# Amino acid replacements in a nanobody against a tRNA methyltransferase

Target, a tRNA methyltransferase or one domain of it: MQSIDLRGVTCPTNFVMAKLKLEDIEVGTTVEFLLDDGEPVKNVPRSLKDEGHKLLGLQERDGYYVLTLEKGAE

Starting nanobody, numbered sequentially rather than by an antibody scheme: EVQLLESGGGEVQPGGSLRLSCAASGFTFSDDIMSWYRQAPGKQREWVSTIDEDGDISYAESVKGRFTISRDNAKNTLYLQMSSLRAEDTAVYYCAKFNLSDDEDDSPSLSWGQGTLVTVKP

A model of the two together, with the target as the first chain:
């Protein structure tokens, strides 16, 4: 499973980076995003869901989050 | 109050089967993304399977073809049917509720059960 680290990147740049990374990923593929606490974990999952991707899970680690997501068709 | 209670864990031989249940209370399955996670000793908790609010299902590659997630909305219960179990499936299995609201308070919410132990012994 591919893991994409967005820690240290503020909104909205982290969302733009996630979108660009997802452009190279086949529909139906599961990926992980590492997100900072605060605005990133609050906003990035919703923004990706609004783009048509499927949110599969969210897990808290020490000081950050792992979002599990499936690449959607849109 | 939201509560998730896992059950159905136990010891099983390689190749065996178990069905895990997660009884939910304090809410009705609605707009919720429900998942199973597992944690083997000394490892980080890992994603296993998800059923979303639309009923779309996804599995981790390591369990595809062996595990089946389902839910019974009338019983407010999530299930994980496990078959062809292997030693590597030994872990505490957790039911998880992931809720993403469109309200002004935009923080995601996450609730875990206490877990149920599955042991696959040679």
């Amino acid at each position: 499973m591919q893991s994409i680290d967005l820690r240290g990147v503020t909104c909205p740049t982290n969302f733009v980076m996630a979108k660009l990374k997802l452009e190279d990923i086949e529909v139906g593929t599961t990926v992980e995003f590492l997100l900072d606490d605060g605005e990133p974990v609050k906003n990035v999952p919703r923004s990706l869901k609004d783009e048509g991707h499927k949110l599969l899970g969210l897990q808290e680690r020490d000081g950050y989050y792992v979002l599990t997501l499936e690449k959607g068709a849109e | 109050e939201v509560q998730l209670l896992e059950s159905g864990g136990g010891e099983v031989q390689p190749g065996g089967s178990l069905r895990l249940s997660c009884a939910a209370s304090g809410f009705t399955f609605s707009d919720d993304i429900m998942s199973w996670y597992r944690q083997a000793p000394g490892k980080q908790r890992e994603w296993v399977s998800t059923i979303d609010e639309d009923g779309d299902i996804s599995y981790a590659e390591s369990v595809k073809g062996r595990f089946t997630i389902s839910r019974d909305n009338a019983k407010n219960t999530l299930y994980l049917q496990m078959s062809s179990l292997r030693a590597e499936d030994t872990a505490v299995y957790y039911c998880a509720k992931f809720n993403l609201s469109d309200d002004e308070d935009d923080s995601p919410s996450l609730s875990w059960g206490q877990g149920t132990l599955v042991t696959v012994k040679p």

All structures and outcomes described here are model predictions, unverified by measurement.

(1) Once S to A at position 58 is introduced, the nanobody is predicted to become a weaker binder. This CDR2 residue still rests against target L56 but loses its hydrogen bond to target E70, which probably explains the decline.

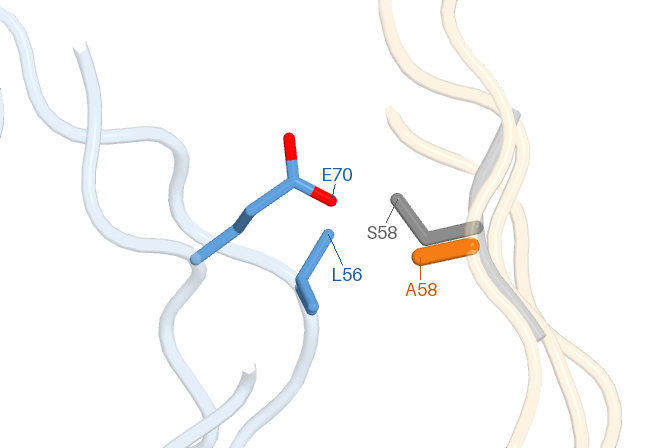
S to A at position 58 near target L56 and E70, with the old side chain gray, the new one orange and target residues blue. Dashes in these pictures mark polar contacts in a single prediction; a bond that most other predictions lack is treated as absent in the text.

(2) With F to R at position 98, in CDR3, predicted binding suffers greatly. Binder F98 lies against target L55 and L58, whereas the variant cannot be placed reliably. These leucines probably make a poor environment for a charge.

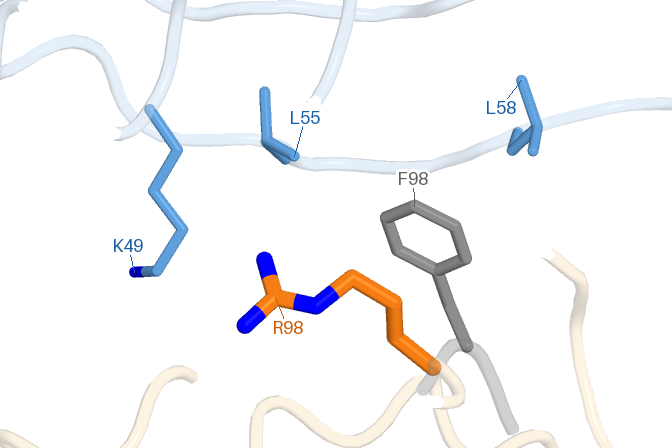
F to R at position 98, with target K49, L55 and L58.

(3) When introduced together, F to W at position 98 and L to M at position 100 impair predicted binding. In CDR3, W98 adds target G57 and L67 to its contacts, while M100 keeps target L55 and exchanges K49 for R46. The binder shifts, and its framework W47 leaves target T30 and T68, which may outweigh the local gains.

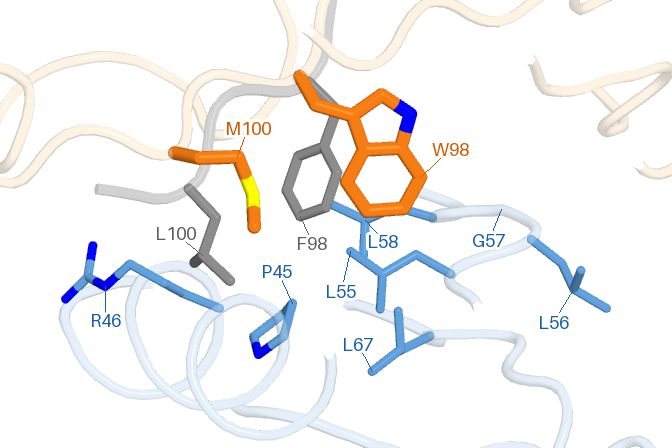
F to W at position 98 and L to M at position 100 near target R46, L55 and L58, with the old binder laid onto the new pose.

(4) Once S to F at position 35 and L to G at position 110 are introduced, the nanobody is predicted to bind far more weakly. Binder S35, in CDR1, grazes target L56, and binder L110, in CDR3, meets target L58. The variant has no dependable placement, perhaps through crowding at 35, lost packing at 110, or both.

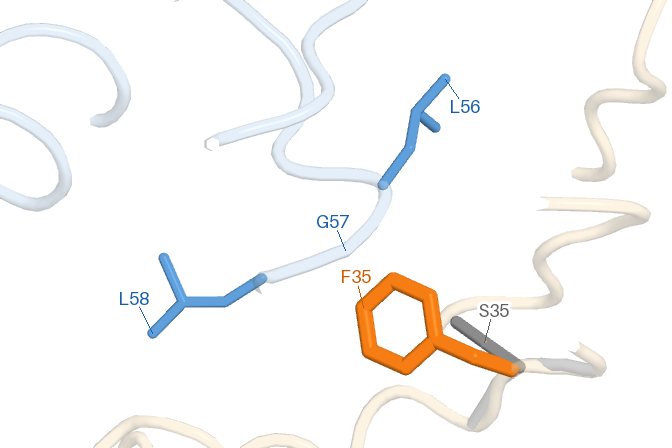
S to F at position 35 near target L56, G57 and L58, with the variant laid onto the earlier pose.

(5) With D to E at position 31 and S to H at position 58, predicted binding improves. Position 31, in CDR1, has no stable target contact in either form. Binder H58 keeps the contact with target L56 and the hydrogen bond to E70, and also packs against E70. Elsewhere, binder D54 gains a salt bridge to target K54. Histidine is the likelier contributor, though it is not tested alone. This variant becomes the best design so far.

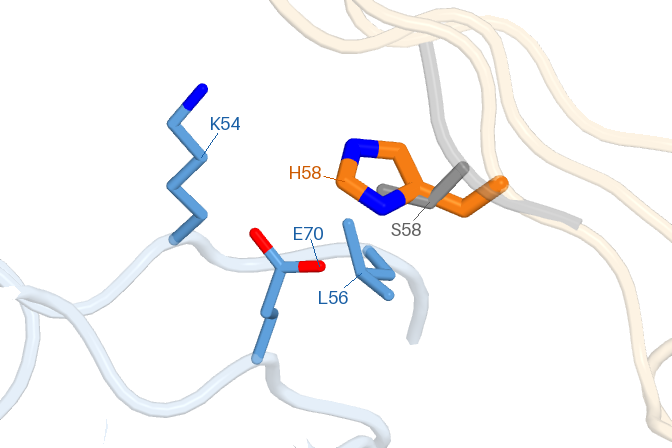
S to H at position 58, with target K54, L56 and E70.

(6) When introduced into this binder, S to G at position 35 impairs predicted binding. The faint contact with target L56 disappears, and binder R45 and W112 stop packing against target Q59, although binder Y37 begins to. Serine may help seat the neighbouring framework.

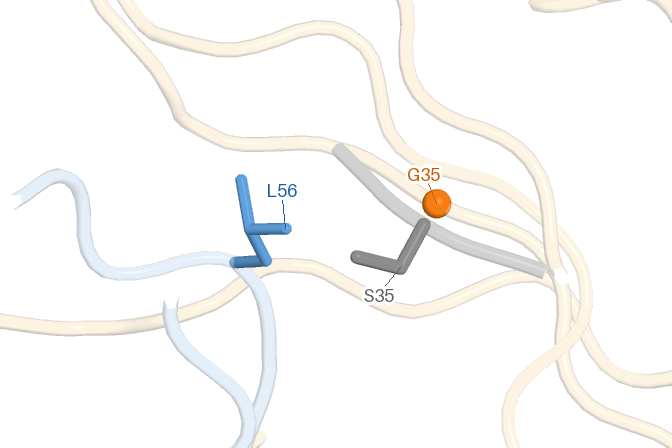
S to G at position 35, with target L56.

(7) Once L to H at position 100 and S to D at position 101 are introduced, much weaker binding is expected. Binder L100 lies along target R46 and K49, and the backbone of binder S101 hydrogen-bonds to R46. No convincing complex forms for the variant, so an acid near these basic residues does not ensure a gain.

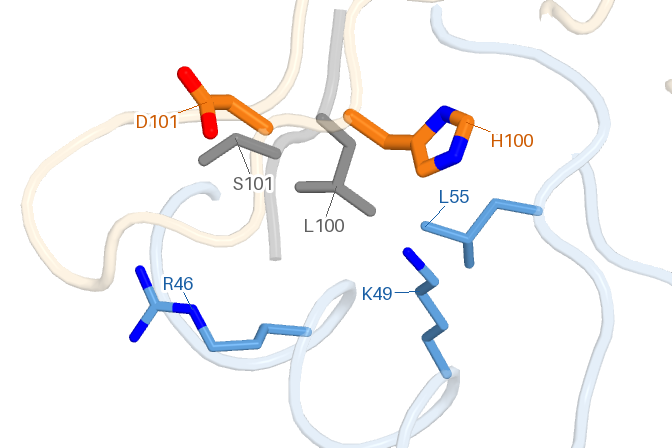
L to H at position 100 and S to D at position 101, with target R46, K49 and L55.

(8) With T to G at position 50, in CDR2, predicted binding improves. Glycine gives up both packing against target L56 and a hydrogen bond to its backbone. However, binder Y37 now meets target Q59, the backbone of binder R45 hydrogen-bonds to Q59, and binder F98 reaches target L67. Removing the side chain may let these surfaces settle together. This variant becomes the best design so far.

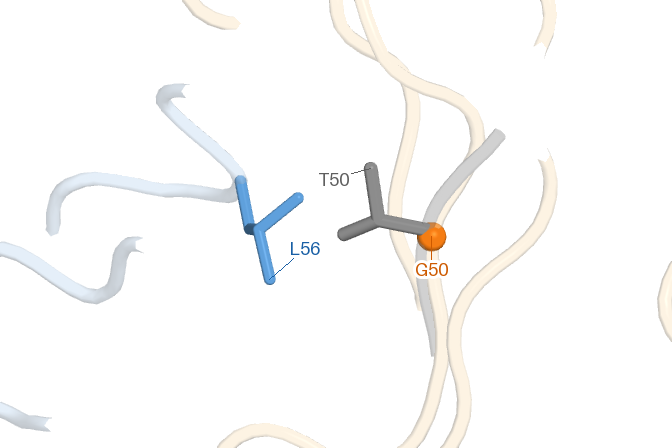
T to G at position 50, with target L56.

(9) When introduced into CDR3, D to G at position 106 and L to F at position 110 severely impair predicted binding. Position 106 only brushes target K42 in either form, while F110 keeps target L58 and Y65 and adds E60. The contacts do not explain the loss.

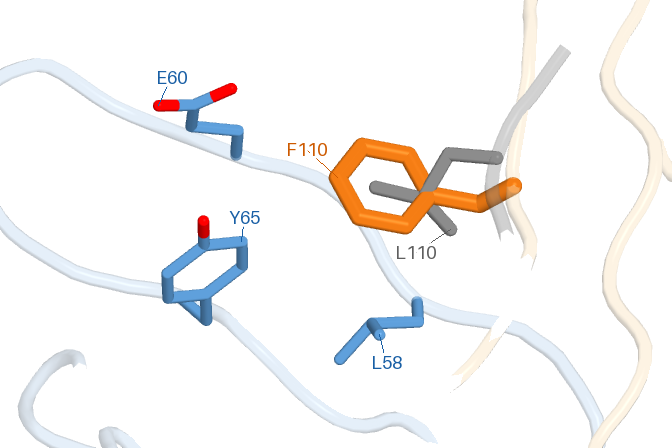
L to F at position 110, with target L58, E60 and Y65.

(10) Once D to H at position 56 and L to M at position 100 are introduced, the nanobody is predicted to become a far weaker binder. Binder D56, in CDR2, forms a salt bridge with target K54, and binder L100 rests on target R46 and L55. The variant's position is uncertain, and the missing negative charge is only one possible cause.

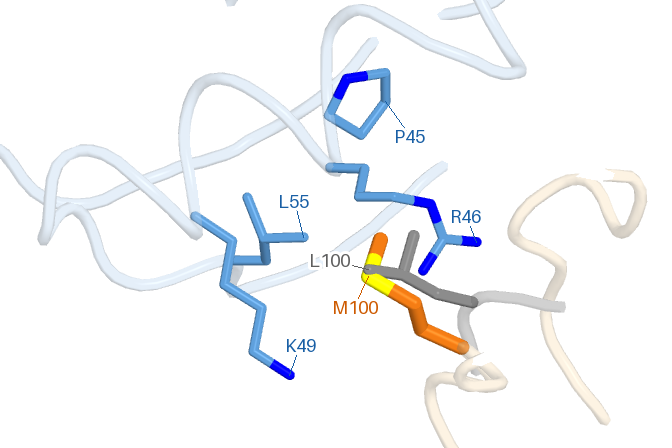
L to M at position 100, with target P45, R46, K49 and L55.

(11) With D to S at position 54 and L to F at position 110, predicted binding suffers greatly. Position 54, in CDR2, loses a marginal contact with target K54, and binder E53 loses its salt bridge to target K49. Binder F110 again adds target E60. Its presence in two poor variants suggests, without proving, that the ring is unsuitable.

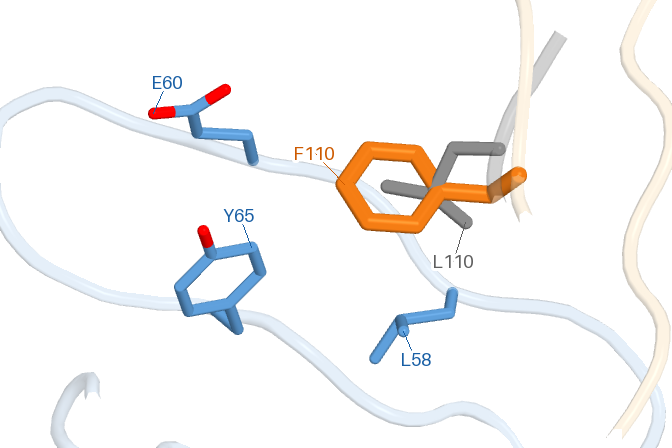
L to F at position 110, beside target L58, E60 and Y65.

(12) When introduced together, F to K at position 98 and L to T at position 100 sharply impair modelled binding. Binder F98 covers target L55, G57, L58 and L67, with binder L100 alongside on R46 and L55. No reliable complex emerges after the replacements, consistent with this nonpolar patch disfavouring charge.

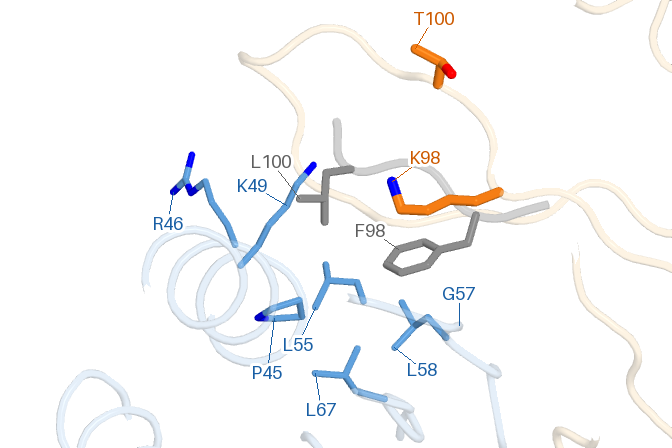
F to K at position 98 and L to T at position 100, with target R46, L55, L58 and L67.

(13) Once F to V at position 98 and L to D at position 110 are introduced, far weaker binding is predicted. The smaller V98 no longer reaches target L55 or L67. Binder D110 leaves target L58 and Y65 and hydrogen-bonds to the backbone of E60, but sits near that residue's negative charge. Lost packing and repulsion may both contribute.

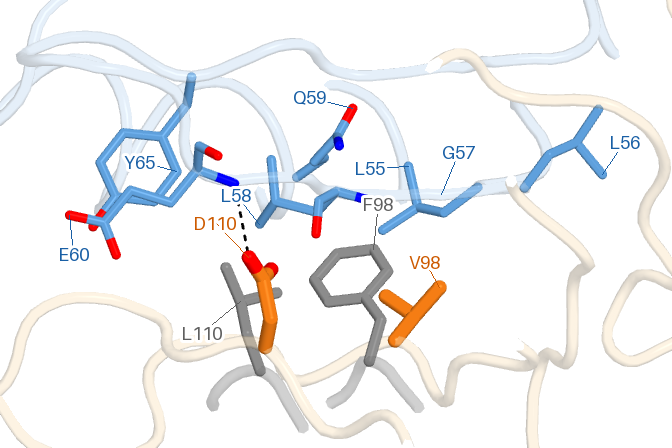
F to V at position 98 and L to D at position 110, with target L55, L58, E60 and Y65.

(14) With D to E at position 52 and D to L at position 56, predicted binding suffers heavily. Both CDR2 residues still touch target K54, but neither retains its salt bridge. Since glutamate keeps the charge, the placement of the acid appears to matter as well.

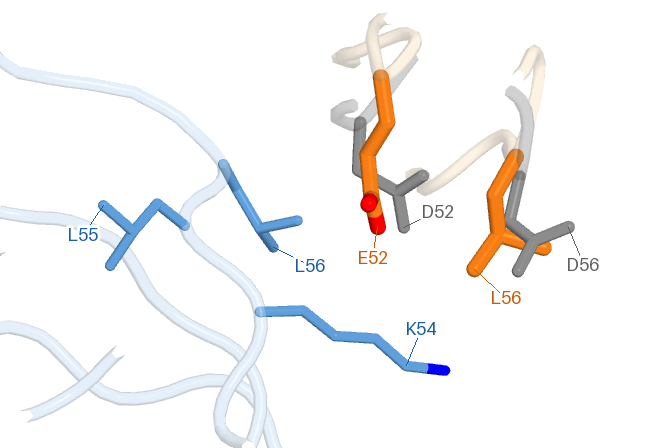
D to E at position 52 and D to L at position 56, with target K54, L55 and L56.

(15) When introduced into CDR1, I to L at position 33 strongly impairs predicted binding. Leucine keeps target L56 but loses L55, and the salt bridge from binder E53 to target K49 breaks. The two side chains are isomers, so shape probably accounts for the difference.

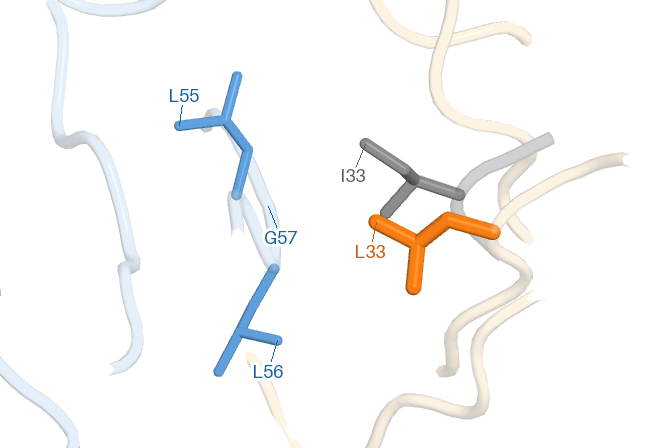
I to L at position 33, with target L55, L56 and G57.

(16) Once E to V at position 104 and L to S at position 110 are introduced, the nanobody is predicted to become a tighter binder. Position 104, in CDR3, stays at the fringe of target K42 and R46. Binder S110 trades packing against target L58 and Y65 for a hydrogen bond to the L58 backbone. That bond may help, though the replacements are not separated and binder L100 loses its packing. This variant becomes the best design so far.

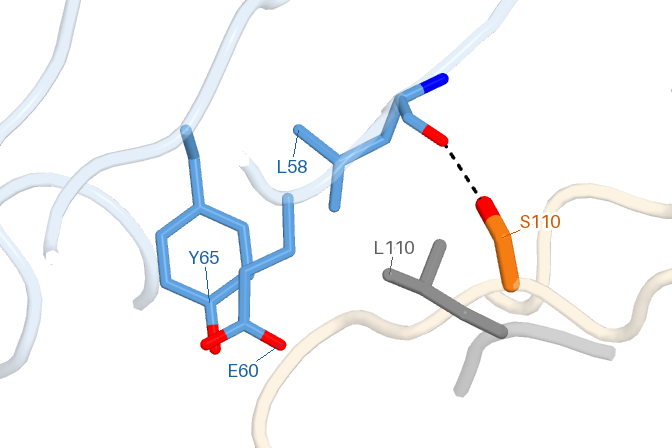
L to S at position 110, with target L58, E60 and Y65.

(17) With S to E at position 101 and D to S at position 103, predicted binding is essentially unaffected. Two CDR3 backbone hydrogen bonds to target R46 give way to a salt bridge from binder E101, apparently an even exchange. Neither replacement is kept.

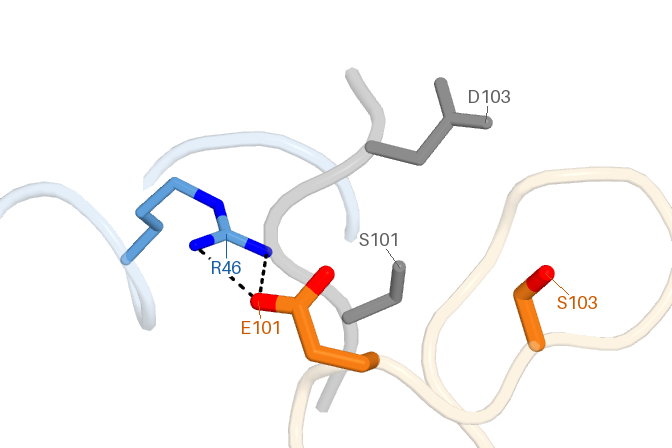
S to E at position 101 and D to S at position 103, with target R46.

The best design overall carries E31, G50, H58, V104 and S110, and is predicted to bind far better than the starting nanobody: EVQLLESGGGEVQPGGSLRLSCAASGFTFSEDIMSWYRQAPGKQREWVSGIDEDGDIHYAESVKGRFTISRDNAKNTLYLQMSSLRAEDTAVYYCAKFNLSDDVDDSPSSSWGQGTLVTVKP

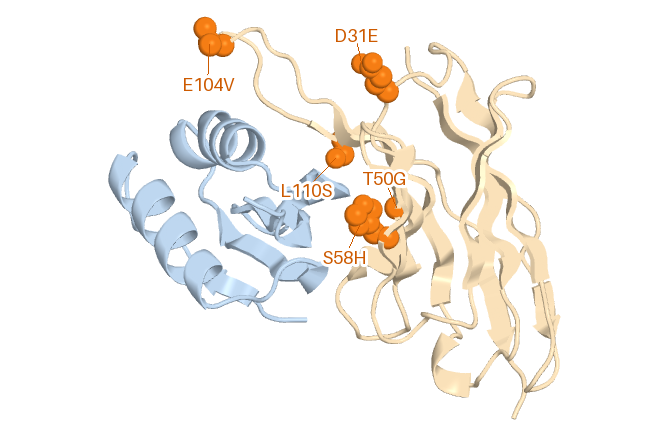
The final complex, with the target pale blue, the binder pale orange and side chains that differ from the start as orange spheres.

The predictions favor closely fitted nonpolar side chains along the target strand from L55 to L58, supplied by binder I33, W47 and F98. Around them, they favor hydrogen bonds from binder Y37 and a small polar S110 to the backbone of target L58, from binder R45 to target Q59, and from binder H58 to target E70. CDR2 is best kept acidic opposite target K49 and K54, while target R46 accepts either backbone hydrogen bonds or a salt bridge from CDR3. On the binder, glycine is preferred to threonine at 50, and serine to glycine at 35.

The predictions disfavor positive charge at binder position 98, leucine at 33 and alanine at 58. With less certainty, because the evidence comes from paired replacements, they also disfavor resizing F98, altering the CDR2 aspartates, and placing phenylalanine or aspartate at 110.